# Mutations at a nanobody interface with a DUF2188 protein

The target was a DUF2188 domain-containing protein from Actinomycetes.

Target sequence: MAWSWRYEGVDGQPVDGPAETFSSQADAESWIGQAWRELGAGGVAQVTLVEDDRVDYTMSLLPAE

Starting nanobody, numbered sequentially along the chain: QVQLVESGGGLVQAGGSLRLSCAASGFIDWIFLMGWYRQAPGKQRELVAAITGGGGIAYADFVKGRFTISRGNAKNTVYLQMNSLSVEDTAVYYCATLIIDRRRKEAYFYWGQGTQVTVSS

Modelled complex:
């Protein structure tokens, strides 16, 4: 079982990003807390946490709107 | 829900310092982000500084080392130490938080009411 992030742009379209996998939800969440600014600079507006194929939650990285 | 209580704003002369405080209360599952945004008259609200749950810290370019964000003893409290203030720093400063509700699988962004910071020359 593996945790990872899916990335989307401002228009809701998928955006390529780091293909990191994590062995726990806590590790995935720690990683995104470090990476979110660079992801945003690269065009990522929204991230979705998944475990294998199961979606856990989605959050926006763009709080000012 | 969640309430954000800000304090520490006020009037200060250029070159002076202020420390802003924000405490979050209510039902809080997981805080992804706590931080500060500001809005000057006629401008859009802009990031000043933020801390994330993974320990990442971000500052806007205009901060230039003058401000320091930190967390309080309780994880639901954040501070912004603002030094070397100039008139360009005059704005309403808003505490902001992004909270994940893992049961509902939703993320919620909350704003405080804002605290006025006025820097006089």
């Amino acid at each position: 079982m593996a945790w990872s992030w899916r990335y989307e742009g401002v228009d809701g379209q998928p955006v390529d990003g780091p293909a990191e996998t994590f062995s726990s939800q806590a590790d995935a969440e720690s990683w995104i807390g470090q990476a979110w600014r660079e992801l945003g600079a690269g065009g990522v507006a929204q991230v979705t946490l998944v475990e294998d194929d199961r979606v856990d939650y989605t959050m926006s990285l763009l709080p000012a709107e | 829900q969640v309430q954000l209580v800000e304090s520490g704003g006020g009037l200060v002369q250029a070159g002076g310092s202020l420390r802003l405080s924000c405490a979050a209360s209510g039902f809080i599952d997981w805080i992804f982000l706590m931080g500060w945004y500001r809005q000057a008259p006629g401008k859009q609200r802009e990031l000043v500084a933020a801390i994330t749950g993974g320990g990442g810290i971000a500052y806007a370019d205009f901060v230039k080392g003058r401000f320091t964000i930190s967390r309080g003893n309780a994880k639901n409290t954040v501070y912004l130490q603002m030094n070397s203030l100039s008139v360009e720093d005059t704005a309403v400063y808003y505490c902001a938080t992004l909270i994940i509700d893992r049961r509902r699988k939703e993320a919620y962004f909350y704003w405080g009411q804002g605290t006025q910071v006025t820097v006089s020359s």

Nothing here was measured experimentally; all structures and effects on binding were computational predictions.

## CDR2 and the target helix

The first variant, T52L/G55Y, was a far poorer predicted binder than the starting design, which remained the baseline. Binder T52 had hydrogen-bonded to the backbone of target G33 and rested against G33 and W36, while binder G55 had only grazed target Q34. The variant could not be placed reliably on the target. Either larger side chain might have crowded the helix, but their effects could not be separated.

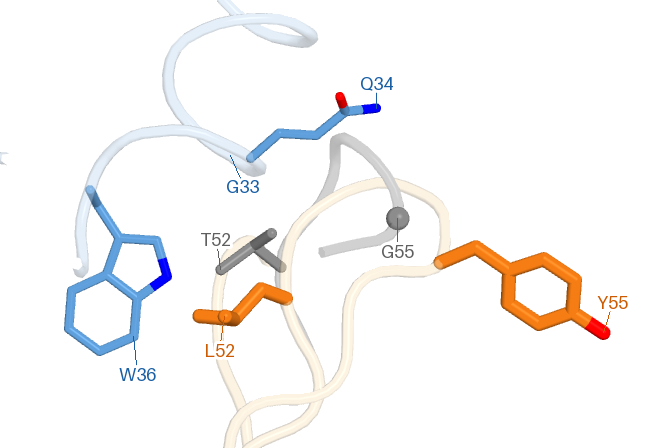
T52L/G55Y near target G33, Q34 and W36, with old side chains in gray, new ones in orange and target residues in blue. Here and below, any dashes link polar atoms that lie close in one sampled model; some don't hold up in repeat predictions, and the text doesn't count them.

## CDR3 and the loop after the target strand

F109W produced a large predicted gain and became the baseline. The binder's phenylalanine had lain against target P63. Tryptophan kept that contact, reached target L62 and formed a hydrogen bond to the backbone of target S60. An indole offers both a broader face than a phenyl ring and an NH donor, which probably suited this combination of nonpolar side chains and accessible backbone.

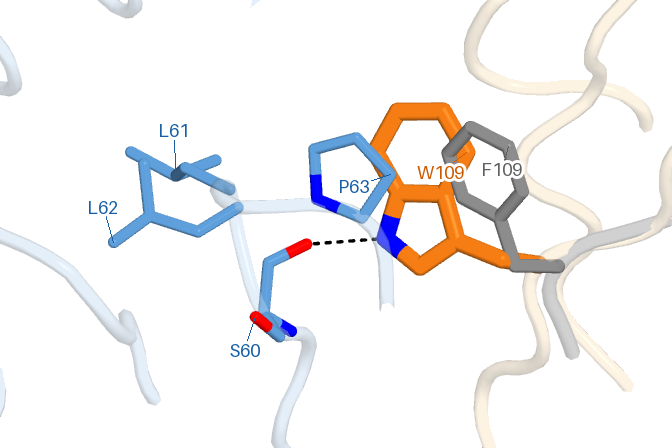
F109W beside target S60, L61, L62 and P63.

Predicted binding was sharply reduced when L98P was added to the new baseline. Binder L98 had been in contact with target M59, and the proline variant gave no dependable model of the complex. Proline lacks a backbone NH and restricts the chain's geometry, so it may have distorted the base of CDR3.

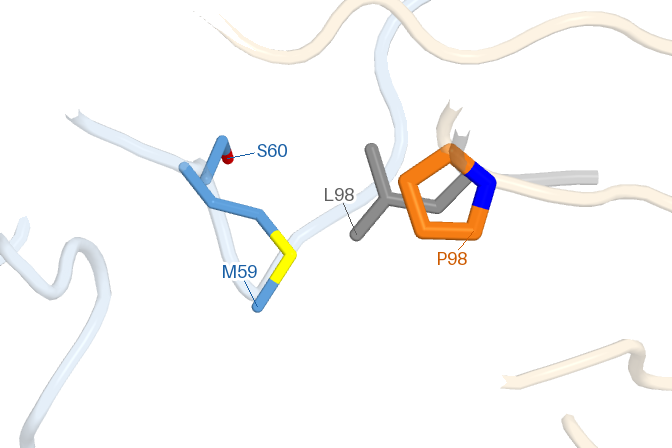
L98P with target M59 and S60.

## Contacts along the helix and strand

Y59I left predicted binding essentially unchanged and was not retained. Both tyrosine and isoleucine at this binder position merely brushed target R37, suggesting that the aromatic ring had contributed little to the interface.

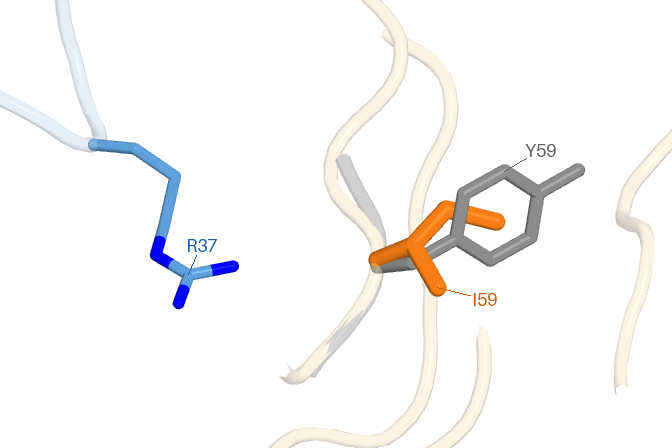
Y59I next to target R37.

The L98H variant was inferior to the baseline by the score. Histidine preserved the leucine's contact with target M59 and added a hydrogen bond to the backbone of target S60, while binder F32 gained contact with target L61. These additions did not explain the loss. One possibility is that removing water from a polar ring beside methionine cost more than the new hydrogen bond repaid.

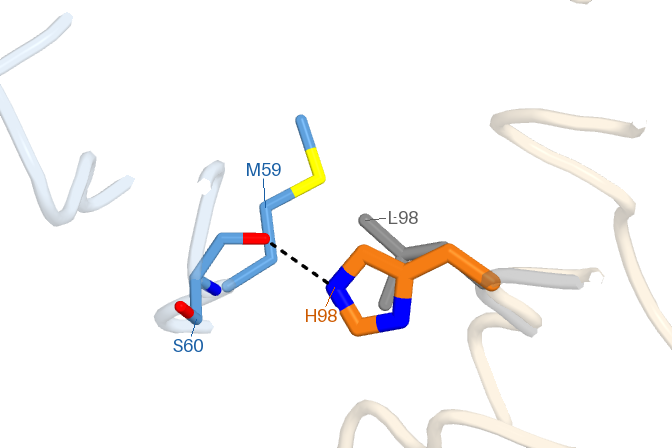
L98H alongside target M59 and S60.

G54Q/G56Y was predicted to be harmless, but it offered no advantage and was set aside. Binder position 54 exchanged a backbone hydrogen bond to target Q34 for packing against target S30. At position 56, where glycine had skimmed target G33 and Q34, tyrosine lay against Q34 and hydrogen-bonded to it. Elsewhere, binder T52 lost its hydrogen bond to target G33 and its contact with W36, and binder I100 lost contact with target M59. The new interactions may simply have offset the lost ones.

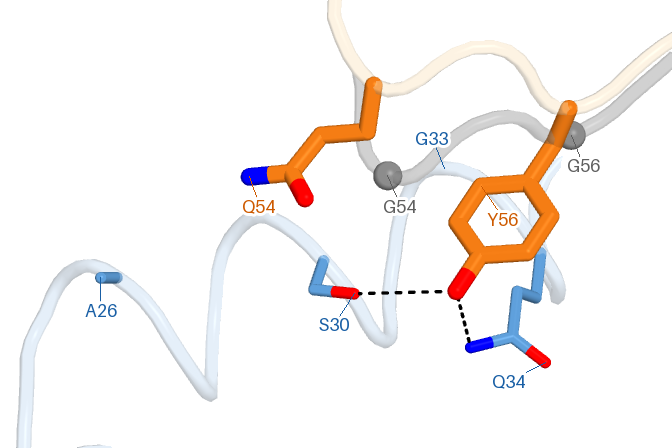
G54Q/G56Y with target A26, S30, G33 and Q34.

E106L brought neither a predicted gain nor a loss, and the baseline stood. The binder's glutamate had made only glancing contact with target Y57, and leucine was similarly peripheral to Y57 and T58. Its neighbors K105 and A107 formed backbone hydrogen bonds with target T58, and K105 no longer sat near the like charge of target R54. Favorable as these changes looked, they did not translate into a better result.

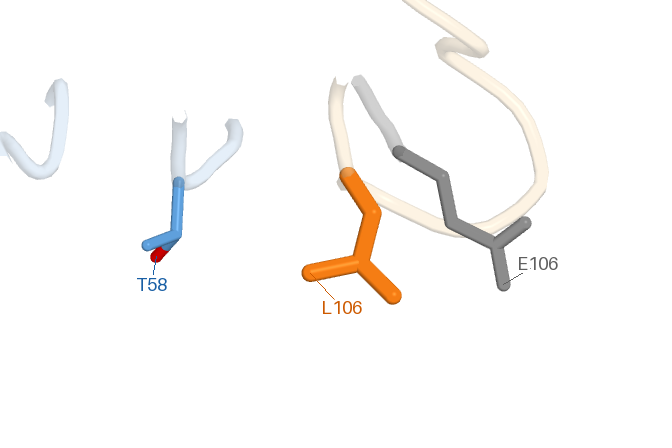
E106L near target T58.

## Around target E29, G33 and Y57

R102H improved predicted binding and joined F109W in the baseline. Arginine had formed a salt bridge with target E29, whereas histidine hydrogen-bonded to that glutamate and packed against it. Binder K105 also gained a salt bridge with target D56. Exposed salt bridges often contribute little because water competes for both charges, so a compact, less flexible side chain may have served better here.

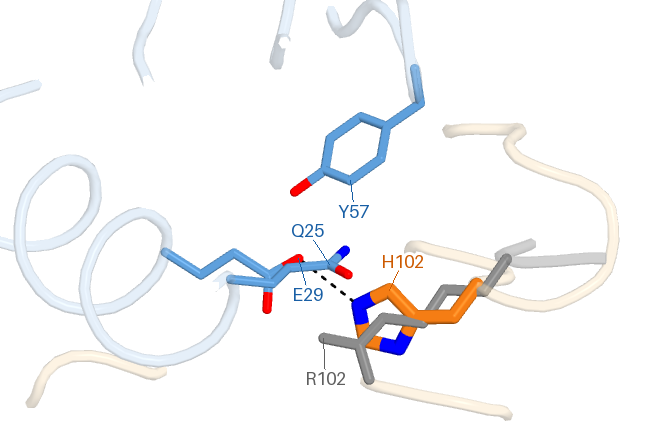
R102H among target Q25, E29 and Y57.

Against this baseline, W30R/T52I gave a predicted loss. Binder W30 had packed against target E29, and arginine replaced that contact with a salt bridge. Isoleucine at binder position 52 still touched target G33 and W36 but had no hydroxyl to bond to the G33 backbone. The hydrogen bonds from binder G54 to target Q34 and from binder H102 to target E29 also disappeared, as did the contact of binder A58 with target R37. New packing of binder L47 against target W36 and backbone pairing with target T58 evidently did not compensate. Neither mutation could be blamed individually.

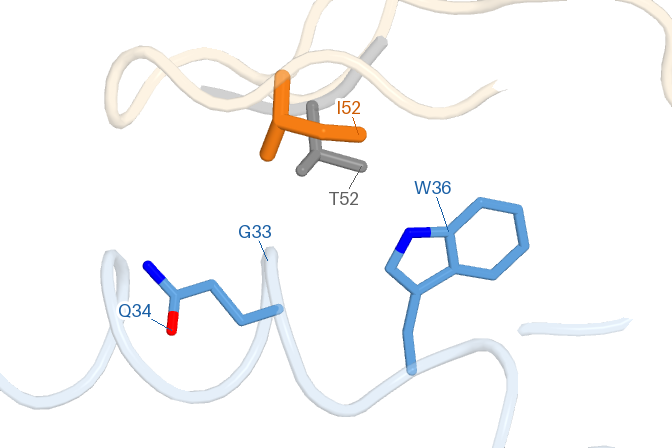
The T52I mutation with target G33, Q34 and W36.

I100W was predicted to be very harmful. In the baseline, binder I100 sat against target Y57, but with tryptophan no credible bound arrangement emerged. The bulky indole may have been too large for the space beside the target strand.

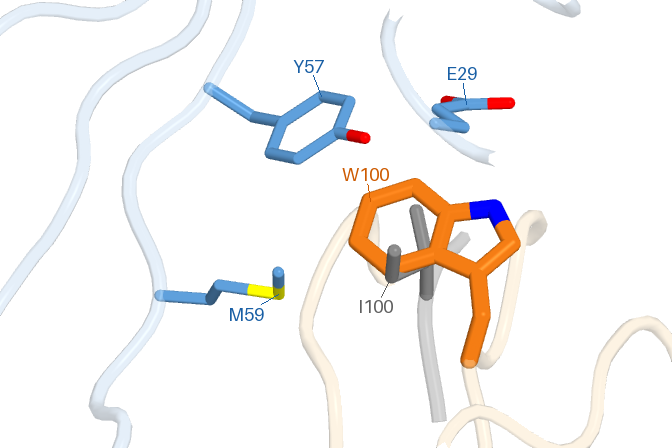
I100W near target E29, Y57 and M59.

## The CDR2 glycines and neighboring surfaces

G54L made a poorer predicted binder than the baseline. Leucine retained the glycine's backbone hydrogen bond to target Q34 and added packing against S30, while binder A58 gained contact with target W36. The contacts alone did not account for the decline. A branched, nonpolar side chain may have been a poor match for this polar patch.

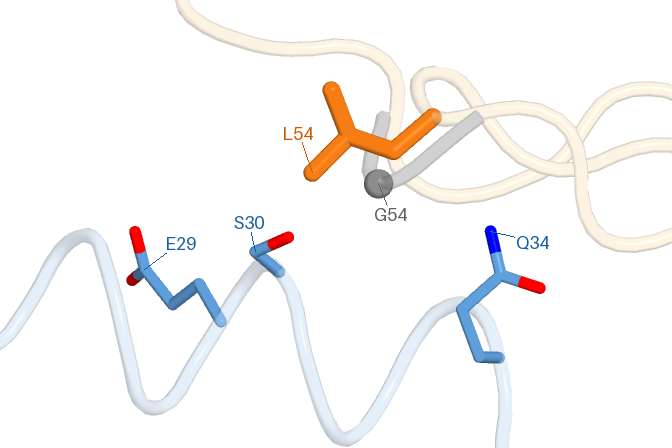
G54L beside target E29, S30 and Q34.

With G54S, predicted binding was about the same as for the baseline, so glycine stayed. Serine also kept the bond to target Q34 and touched S30, and binder A58 again reached target W36. Unlike leucine, serine hydrogen-bonded to the backbone of S30. Together with the earlier variant containing G54Q, this suggested that the position accepted polar side chains more readily than leucine.

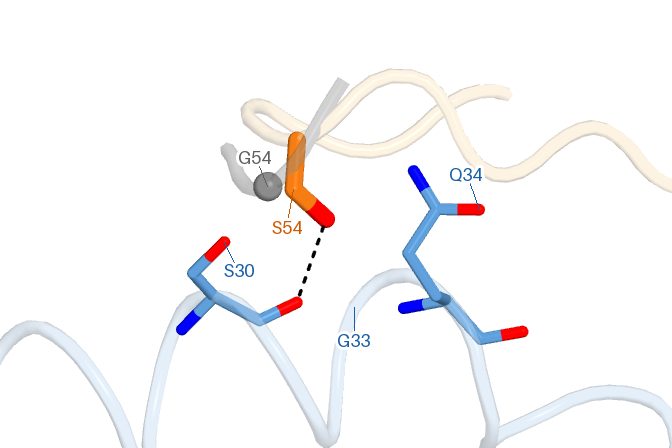
G54S beside target S30, G33 and Q34.

G53Y/I100P was superior by the score, and both mutations entered the baseline. Binder G53 had made no consistent contact, whereas tyrosine lay across target E29 and S30. In CDR3, proline maintained the isoleucine's contact with target Y57. Binder H102 gave up its hydrogen bond to target E29 and settled against Y57, and binder K105 and A107 paired with the backbone of target T58. K105 lost both its salt bridge with target D56 and its unfavorable proximity to target R54.

Tyrosine may have covered unused helix surface, and proline may have stiffened CDR3 without the bulk of tryptophan. Because neither mutation was tried alone, the predicted gain could be assigned only to the pair.

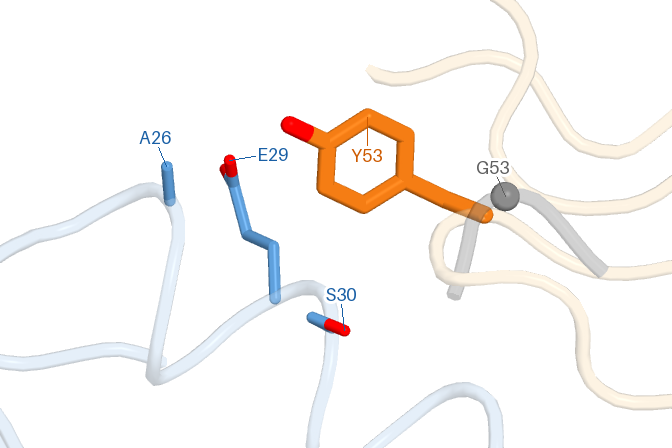
The G53Y mutation with target A26, E29 and S30.

Adding G56Y by itself had no appreciable predicted effect, and it was not kept. Tyrosine turned the glycine's marginal contacts with target G33 and Q34 into closer packing, but binder G54 lost its backbone hydrogen bond to Q34. The exchange appeared to be roughly even.

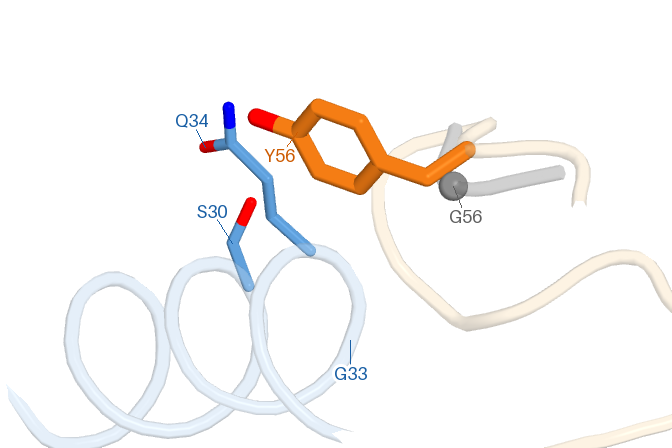
G56Y near target S30, G33 and Q34.

## CDR1 between helix and strand

F32L caused a large predicted loss. Binder F32 had bridged I32 and G33 of the target helix and M59 of the target strand, and the leucine variant had no well-defined binding position. Since leucine is also hydrophobic, the site probably depended on the reach and flat shape of the ring. A helical glycine such as target G33 leaves a shallow hollow that an aromatic face can cover.

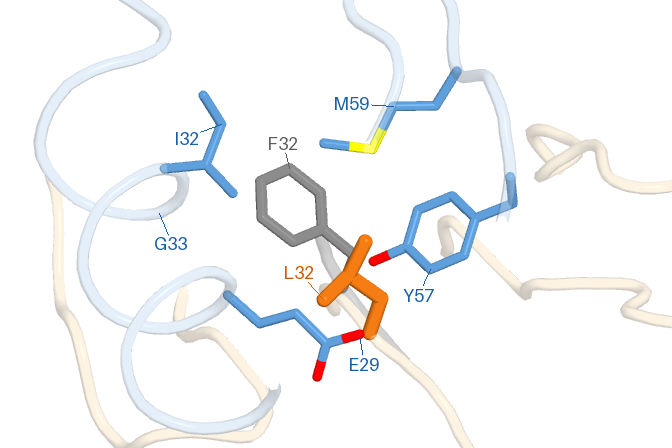
F32L among target E29, I32, G33, Y57 and M59.

F32K/L33I was far inferior to the baseline by the score. Binder F32 had spanned helix and strand while L33 leaned on target W36, and the variant's contacts could not be assigned reliably. Replacing the ring with a charge in a nonpolar site was a plausible cause, consistent with F32L, although the contribution of L33I remained unknown.

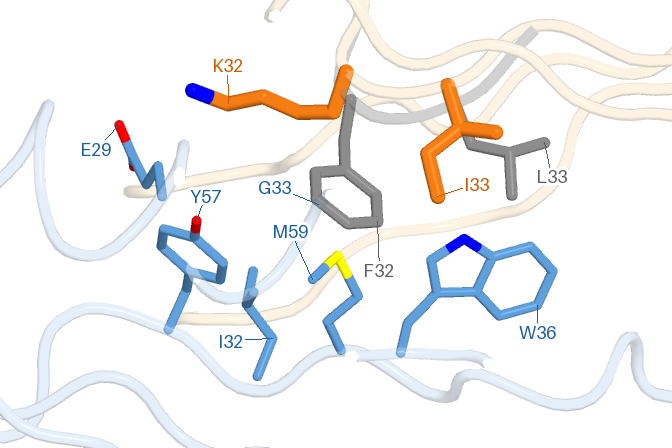
F32K/L33I laid onto the earlier design's pose, with target E29, I32, G33, W36, Y57 and M59.

## The interface as a whole

The best design carried G53Y/I100P/R102H/F109W. It was a far better predicted binder than the starting nanobody, and its interface was modelled with confidence.

Final sequence: QVQLVESGGGLVQAGGSLRLSCAASGFIDWIFLMGWYRQAPGKQRELVAAITYGGGIAYADFVKGRFTISRGNAKNTVYLQMNSLSVEDTAVYYCATLIPDHRRKEAYWYWGQGTQVTVSS

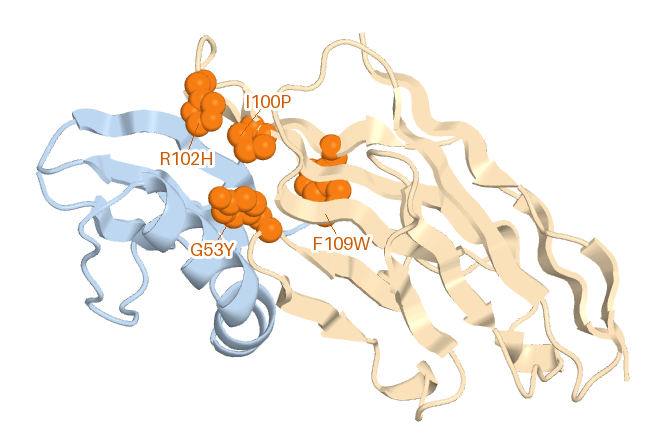
The whole final complex, with the target in pale blue, the binder in pale orange and side chains that differ from the start as orange spheres.

The predictions favored a nonpolar center, with binder F32 between helix and strand, L98 against target M59 and L33 against target W36. The clearest single benefit came from tryptophan at binder position 109, which covered target L61 to P63 and bonded to the S60 backbone. Histidine was preferred to arginine at 102, and in the final model it touched target Y57 and hydrogen-bonded to D56. Binder Y53 and P100 were favored as a pair, alongside threonine at 52 and glycine or serine at 54. The mutations tried at 56, 59 and 106 made little difference.

The predictions argued against removing the binder's ring at 32, placing proline or histidine at 98, or introducing tryptophan at 100 or leucine at 54. They also disfavored both variants with a larger nonpolar residue at 52, though each carried a second mutation. Across the series, a side chain's match to the local shape and polarity seemed a better guide to predicted binding than added contacts alone.